# Supplementary Note: Sequential Substitutions in a Nanobody Against the SUMO Protein Smt3

Target, SUMO protein Smt3 from Cladophialophora (possibly one domain of it): MDDTPAHPDGEGAQQGDVTSRRISIVVKDGHNEVHFKVKGTTKLAKVMDRFCESQGKNPATVRFGIDGERIRPDQTPDDLDMEDGDIIEMTEEQIGGCEQ

Starting nanobody: QVQLVESGGGLVQAGGSLRLSCAASGSVSKILAAGWYRQAPGKQREVVATSYGNGNTDYADSVKGRFTISRDNDKNTVDLQMNNLKPEDTADYYCRALIRIGRYPMDEYWGQGTQVTVSS

This is the structural model for those sequences.
Amino acid sequence: MDDTPAHPDGEGAQQGDVTSRRISIVVKDGHNEVHFKVKGTTKLAKVMDRFCESQGKNPATVRFGIDGERIRPDQTPDDLDMEDGDIIEMTEEQIGGCEQ
Amino acid sequence: QVQLVESGGGLVQAGGSLRLSCAASGSVSKILAAGWYRQAPGKQREVVATSYGNGNTDYADSVKGRFTISRDNDKNTVDLQMNNLKPEDTADYYCRALIRIGRYPMDEYWGQGTQVTVSS
């Protein structure tokens, strides 16, 4: 039975006071960039959807990546160890036929 | 700071019209996208109309042909013209906008809502 909280004083913090970190992310499509402030636990679908909305892009015709790796909508910044200023790149379905 | 303020709601008979207006006040640098949502009692909030950043618009199937969203970027307003209203359109209507203020990150803003009641 633990109806009394832990030690009363030396630490006033409660479990309810812990929050996820917040970071700034930049999304670019080669012409435009938009900055987002999100929690490390925010699903990146939110970022992707809002970027598409702000640019008038159909989400089905684009993809998002970081460092060349495709991002899934269910991933979070914490899942990808992202930091402030990290860049997500949006690209159209097909841009060119050859790689360098 | 930015506030969205809705107006134009009220009581109207079925078949009537209302025009909702949403004004963004404060230091708005750019409205990146905007839309209208509604929530009837006991139901989830749903999108009614969206004005995308490129100027395209989209509507819920239940309101296509009856509702028109428009934006005035000079006045920072987003309006919803609602024609041929039906009792099923009764709800609280909310304005939502994606707004950038200066060099700050883009963020989402919601209004407080305006009630629309359509009587038979």
């Amino acid at each position: 039975m633990d109806d009394t909280p832990a030690h009363p004083d030396g630490e006033g913090a409660q479990q309810g006071d812990v929050t996820s970190r917040r970071i700034s992310i930049v999304v670019k499509d080669g012409h435009n960039e938009v900055h987002f402030k999100v929690k490390g636990t925010t699903k990146l679908a939110k970022v992707m959807d809002r970027f598409c909305e702000s640019q008038g892009k159909n989400p089905a015709t684009v993809r998002f990546g970081i460092d060349g790796e495709r991002i899934r909508p269910d991933q979070t910044p914490d899942d990808l160890d992202m930091e402030d200023g990290d860049i997500i790149e949006m690209t159209e379905e097909q841009i060119g036929g050859c790689e360098q | 700071q930015v506030q969205l303020v809705e107006s134009g709601g009220g009581l109207v008979q079925a078949g009537g019209s209302l025009r909702l207006s949403c004004a963004a006040s404060g230091s708005v640098s750019k409205i990146l996208a905007a839309g209208w949502y509604r929530q009837a009692p006991g139901k989830q909030r749903e999108v009614v109309a969206t004005s995308y950043g490129n100027g395209n618009t989209d509507y819920a199937d239940s309101v296509k042909g009856r509702f028109t969203i428009s934006r005035d970027n000079d006045k920072n307003t987003v309006d919803l013209q609602m024609n041929n209203l039906k009792p099923e359109d009764t709800a609280d209507y909310y304005c939502r906008a994606l707004i950038r203020i200066g060099r700050y990150p883009m963020d989402e803003y919601w209004g407080q809502g305006t009630q629309v009641t359509v009587s038979s």

The structures and binding effects reported here, however plausible, are all computed; none has been measured.

## CDR2, residues 52 to 54

In trial 1, binding of the binder after Asn54His is predicted to be worse than that of the incumbent, here the starting nanobody, which is retained. Binder positions are counted sequentially along the chain, and Asn54 lies in CDR2, the second binding loop. Its side chain hydrogen-bonds to the backbone of target Gly56 and rests against that residue. With His54 the model settles on no reliable placement, so no new contacts can be read. The bulkier imidazole ring may not fit where the small amide does.

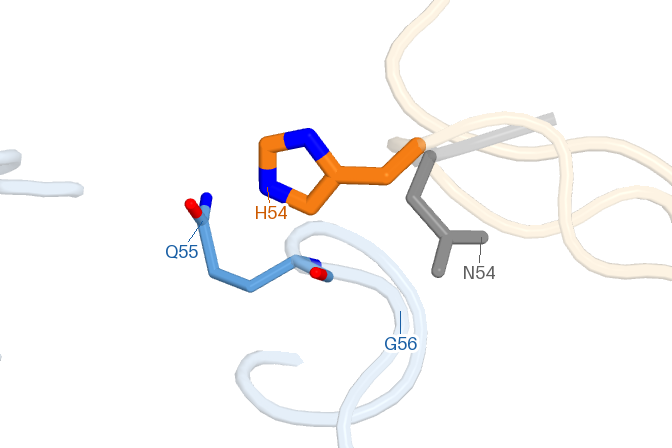
Close-up of Asn54His near target residues Gln55 and Gly56, with the old side chain in gray, the new one in orange and the target in blue. The close-ups each come from a single predicted structure, whose polar contacts are dashed; the discussion ignores those that don't recur across predictions.

In trial 2, Tyr52Asn probably impairs binding, by the model's estimate, and the incumbent is unchanged. In the incumbent, the ring of Tyr52 in CDR2 lies against target Glu53 and Gly56. The variant's pose is too uncertain to show what Asn52 touches. Asparagine is smaller and has no aromatic ring, so a loss of contact surface is the likely cause.

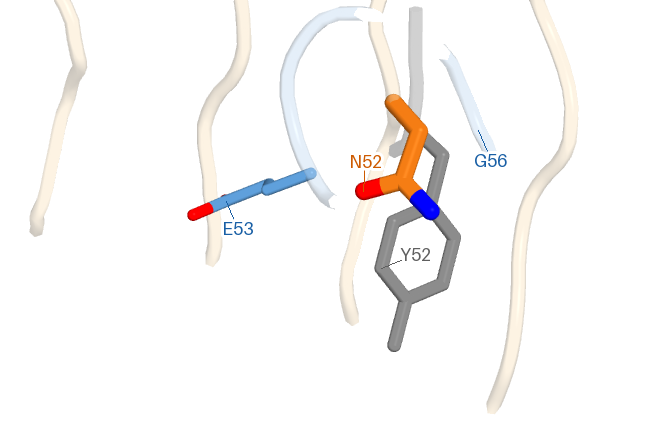
Close-up of Tyr52Asn near target residues Glu53 and Gly56.

In trial 3, the model estimates that Gly53Asp diminishes binding, and the substitution is not carried forward. Binder Gly53 has no side chain, and its backbone hydrogen-bonds to the backbone of target Glu53. No dependable pose emerges for Asp53, so the fate of that bond is unknown. A side chain probably crowds this close approach, and a negative charge near Glu53 is unlikely to help.

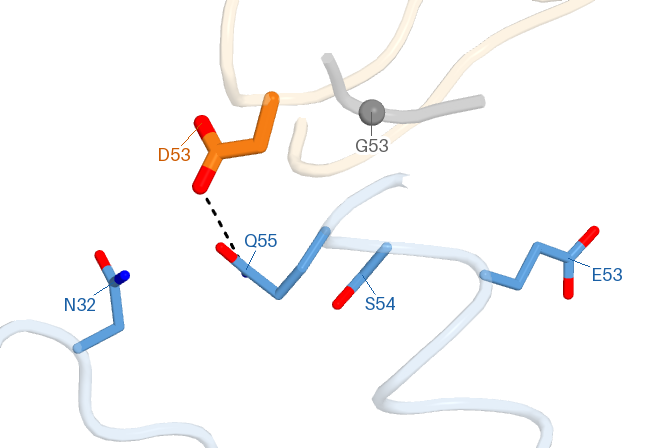
Close-up of Gly53Asp near target residues Asn32, Glu53, Ser54 and Gln55.

## CDR3 beside the target strand

In trial 4, the binder carrying Pro105Glu is predicted to outperform the incumbent in binding the target, and it becomes the new incumbent. Pro105, in CDR3, packs against target His35, Phe36 and Lys37. Glu105 gives up most of that, keeping only a slight touch on His35, and no salt bridge to Lys37 is seen. The neighboring binder residue Tyr104, however, now packs against target Glu33 and His35, and its backbone hydrogen-bonds to that of His35. These new contacts plausibly outweigh those lost at position 105.

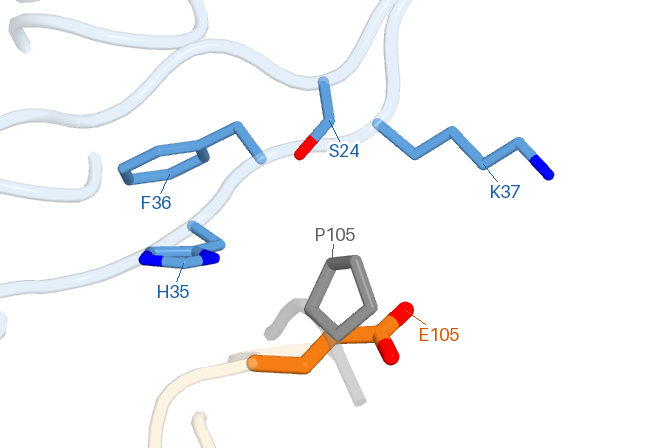
Close-up of Pro105Glu near target residues Ser24, His35, Phe36 and Lys37.

## Thr50 and CDR1 near the target helix

In trial 5, given Thr50Ser, the variant is expected to equal the incumbent in binding the target, and the incumbent stays in place. Thr50, in CDR2, makes only marginal contact with target Glu53, and Ser50 makes no lasting contact at all. Serine keeps the hydroxyl and drops a methyl group, so there is probably little here to lose.

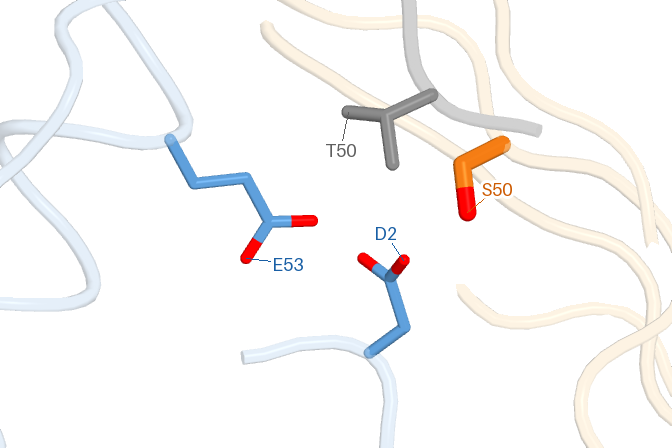
Close-up of Thr50Ser near target residues Asp2 and Glu53.

In trial 6, the binder with Ala33Gly is predicted to underperform the incumbent, which is kept. Ala33 belongs to CDR1, and its methyl group sits against target Glu53. The model cannot place the glycine variant with confidence. Glycine has no side chain to fill that spot, which may account for the decline.

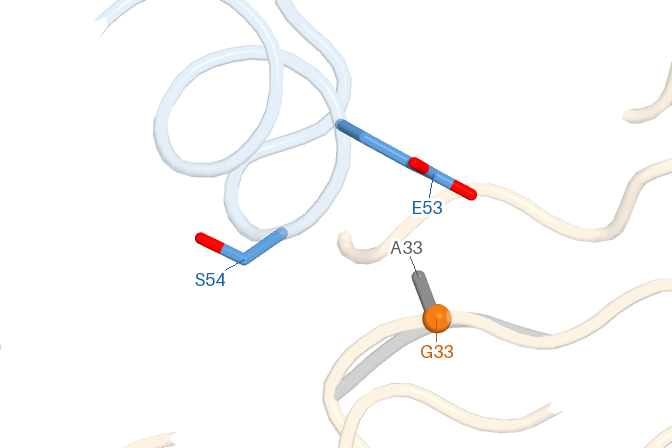
Close-up of Ala33Gly, laid onto the earlier design's pose, near target residues Glu53 and Ser54.

In trial 7, binding of the binder after Leu32Lys is predicted to be on par with that of the incumbent, and lysine is not adopted. Leu32, in CDR1, packs against target Ser54, and Lys32 does the same. The preserved contact fits the unchanged prediction: a long, charged side chain appears to be tolerated beside this small polar residue.

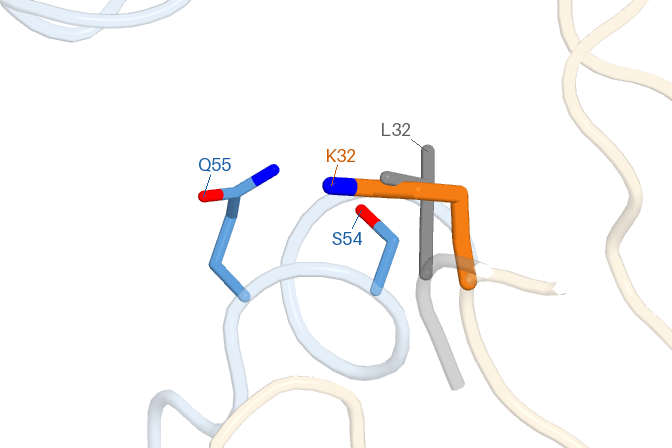
Close-up of Leu32Lys near target residues Ser54 and Gln55.

In trial 8, Leu32Ile probably impairs binding, according to the model, and leucine remains in the incumbent. The contact at stake is again the one with target Ser54, but Ile32 yields no trustworthy pose. Isoleucine matches leucine in size and greasiness, differing mainly in where it branches, so the available contacts do not explain the drop.

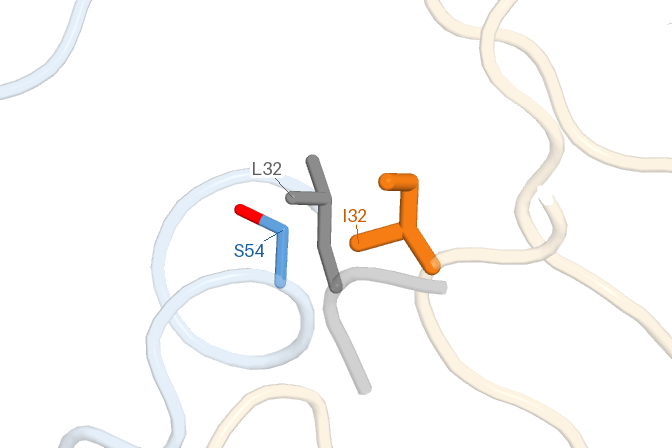
Close-up of Leu32Ile near target residue Ser54.

In trial 9, the model estimates that Leu32Ser boosts binding, and this variant, which also carries Glu105, becomes the incumbent. Ser32 still packs against target Ser54 despite being much smaller than leucine. Elsewhere, the side chain of binder Arg100 in CDR3 gains a hydrogen bond to the backbone of target Glu33. A small polar side chain may simply suit the polar Ser54 better than a greasy one.

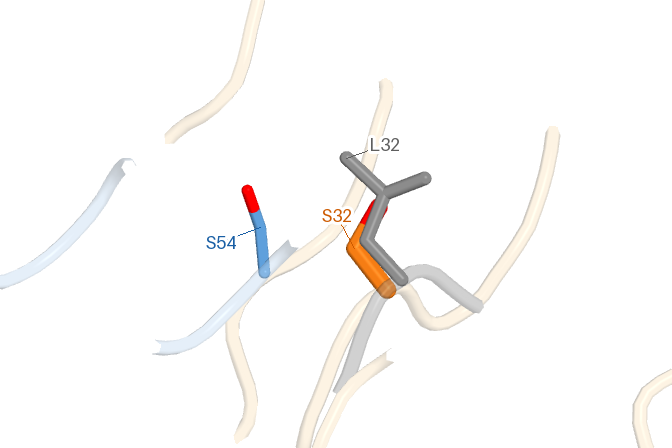
Close-up of Leu32Ser near target residue Ser54.

## CDR2 on the Ser32 background

In trial 10, the binder carrying Tyr52Arg is predicted to underperform the incumbent in binding the target, so Tyr52 is retained. In this incumbent, Tyr52 packs against target Glu53. The side chain of Arg52 instead hydrogen-bonds to the backbone of target Lys57, and the whole pose shifts. No salt bridge to Glu53 appears, and the new bond probably does not make up for the lost aromatic packing.

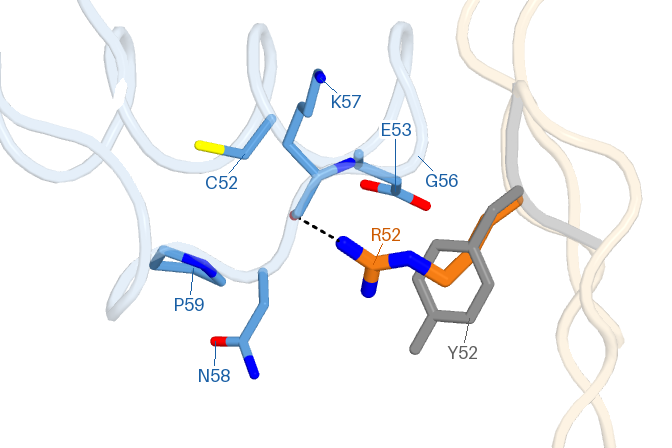
Close-up of Tyr52Arg near target residues Cys52, Glu53, Gly56, Lys57, Asn58 and Pro59.

In trial 11, given Thr50Ser, now on the Ser32 background, the variant is expected to equal the incumbent in binding the target, and threonine stays. As before, a faint touch on target Glu53 gives way to no lasting contact. The position probably lies too far out of the interface for so small a change to matter.

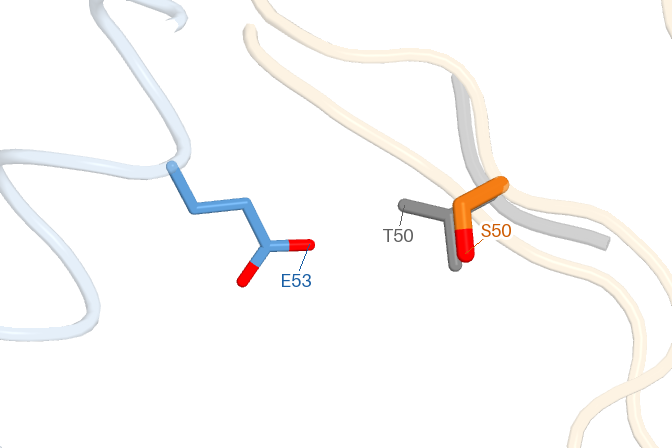
Close-up of Thr50Ser, on the Ser32 background, near target residue Glu53.

In trial 12, the binder with Gly53Leu is predicted to underperform the incumbent by a wide margin, and Gly53 is kept. What is at risk is the backbone-to-backbone hydrogen bond with target Glu53. No firm pose is found for Leu53. Leucine is uncharged, so charge repulsion cannot be the reason; the bulk of its side chain is the likelier one.

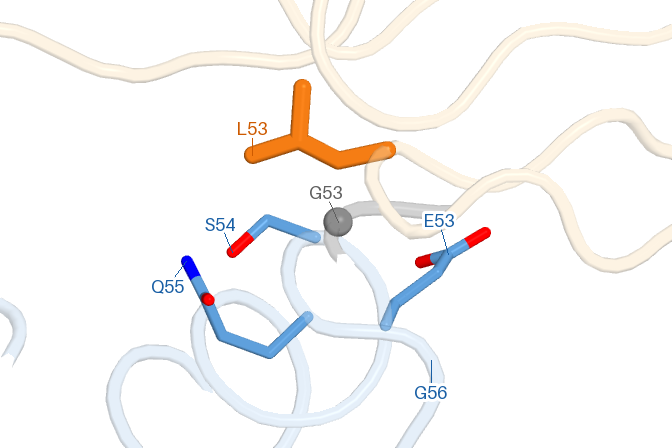
Close-up of Gly53Leu near target residues Glu53, Ser54, Gln55 and Gly56.

## CDR3, Arg96 and Arg100

In trial 13, binding of the binder after Arg96Tyr is predicted to be far worse than that of the incumbent, which is unchanged. Arg96, in CDR3, forms a salt bridge with target Glu53 while sitting near the like charge of target Arg50. Tyr96 packs against both residues and hydrogen-bonds to Glu53, but it cannot form the salt bridge. Around it, binder Tyr52 gains contact with target Gly56, Leu98 trades target Glu53 for Ser54, Glu108 gains a salt bridge with target Lys46, and Arg100 loses its bond to Glu33. The missing positive charge opposite Glu53 is the most plausible cause.

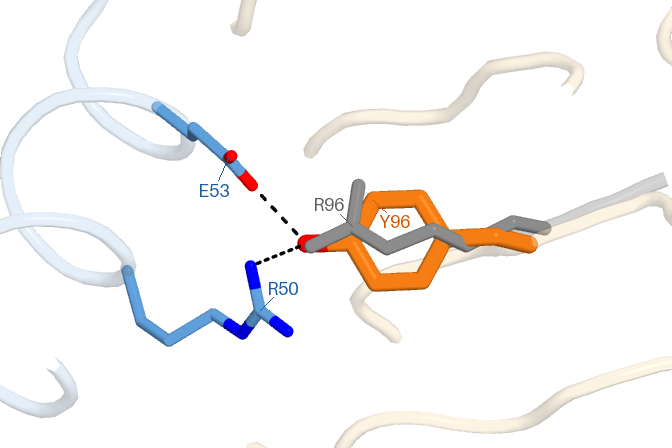
Close-up of Arg96Tyr near target residues Arg50 and Glu53.

In trial 14, Arg100Leu probably improves binding, by the model's estimate, and the variant becomes the incumbent. The side chain of Arg100 hydrogen-bonds to the backbone of target Glu33; Leu100 loses that bond and settles into no steady contact with the target. The contacts therefore do not explain the gain. They suggest only that the arginine's bond is dispensable.

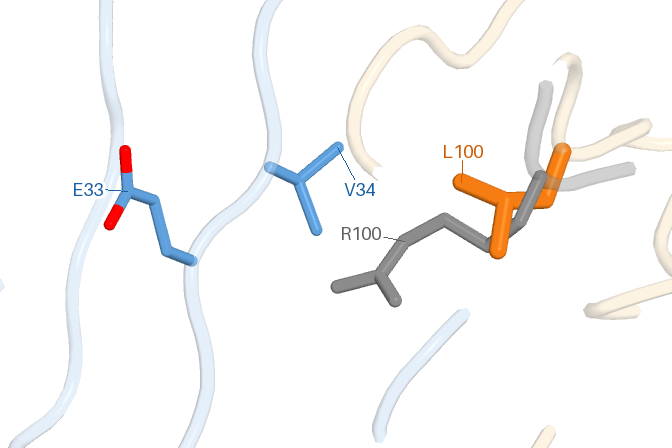
Close-up of Arg100Leu near target residues Glu33 and Val34.

## Gly53 and Ala33 on the Leu100 background

In trial 15, the model estimates that Gly53Arg greatly diminishes binding, and glycine is retained. The backbone of Gly53 again pairs with that of target Glu53, and again the variant has no pose worth interpreting. Arginine carries the charge that should attract Glu53, yet the prediction is poor, which points to crowding by the side chain.

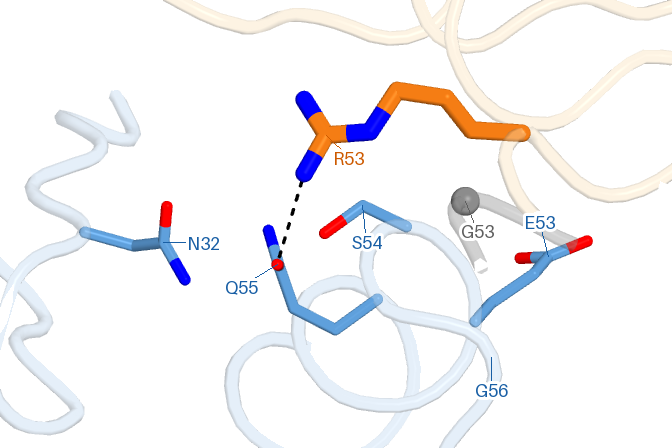
Close-up of Gly53Arg near target residues Asn32, Glu53, Ser54, Gln55 and Gly56.

In trial 16, the binder carrying Ala33Gly is predicted to underperform the incumbent in binding the target, and Ala33 stays. This time the pose is readable: the packing of Ala33 against target Glu53 shrinks to a light touch with Gly33. Losing the methyl group is a small change, but it probably costs useful contact.

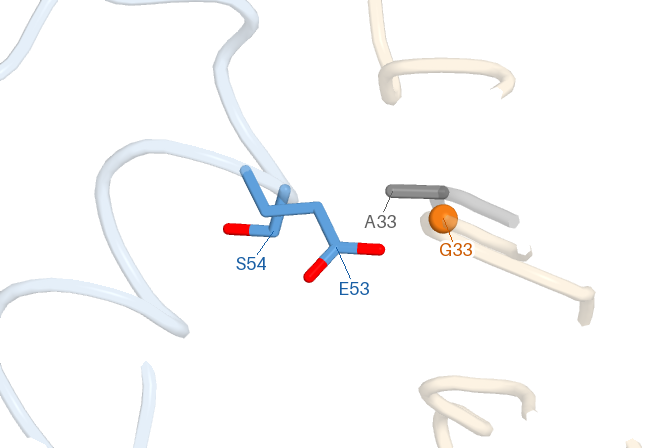
Close-up of Ala33Gly, on the Leu100 background, near target residues Glu53 and Ser54.

## The final design

The best design overall is the incumbent from trial 14, which combines Leu32Ser/Arg100Leu/Pro105Glu. It is predicted to bind far better than the starting nanobody, and its modelled interface is confident.

Final design: QVQLVESGGGLVQAGGSLRLSCAASGSVSKISAAGWYRQAPGKQREVVATSYGNGNTDYADSVKGRFTISRDNDKNTVDLQMNNLKPEDTADYYCRALILIGRYEMDEYWGQGTQVTVSS

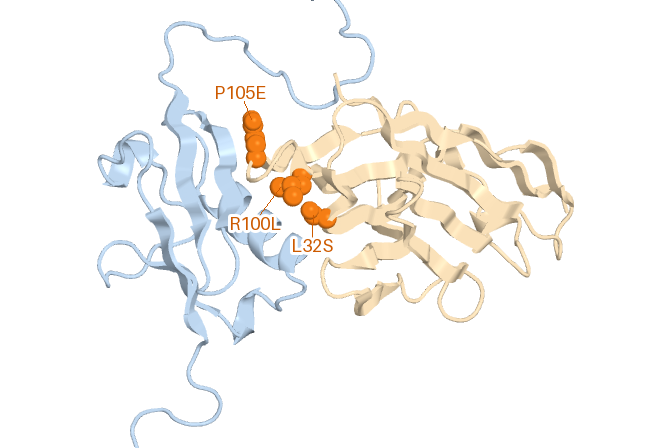
The whole final complex, with the target in pale blue, the binder in pale orange and the side chains that differ from the start as orange spheres.

## What this target wants from a binder

The predictions favor a binder that meets target Glu53 with a close-fitting CDR2 and a positive charge from CDR3. Position 53 should stay glycine: acidic, greasy and basic side chains all fare worse there, whatever their charge. Position 52 favors tyrosine over asparagine or arginine, and position 54 favors asparagine, whose side chain bonds to the backbone of Gly56. Arg96 supplies the salt bridge to Glu53, and tyrosine is a poor substitute even with a hydrogen bond. Ala33 adds a small contact that glycine gives up.

Along the target strand, the final design uses Tyr104 and Met106, whose backbones both bond to that of His35. Glu105 is favored over proline, perhaps through Tyr104 rather than by its own contacts. Binder Asp107 and Glu108 form salt bridges with target Arg50; neither was varied, so their importance is inferred from the model alone.

At position 32 serine is favored, lysine is about equal to leucine, and isoleucine is best avoided, for reasons that remain unclear. Leucine is favored over arginine at position 100, also without a visible explanation. Position 50 accepts threonine or serine alike.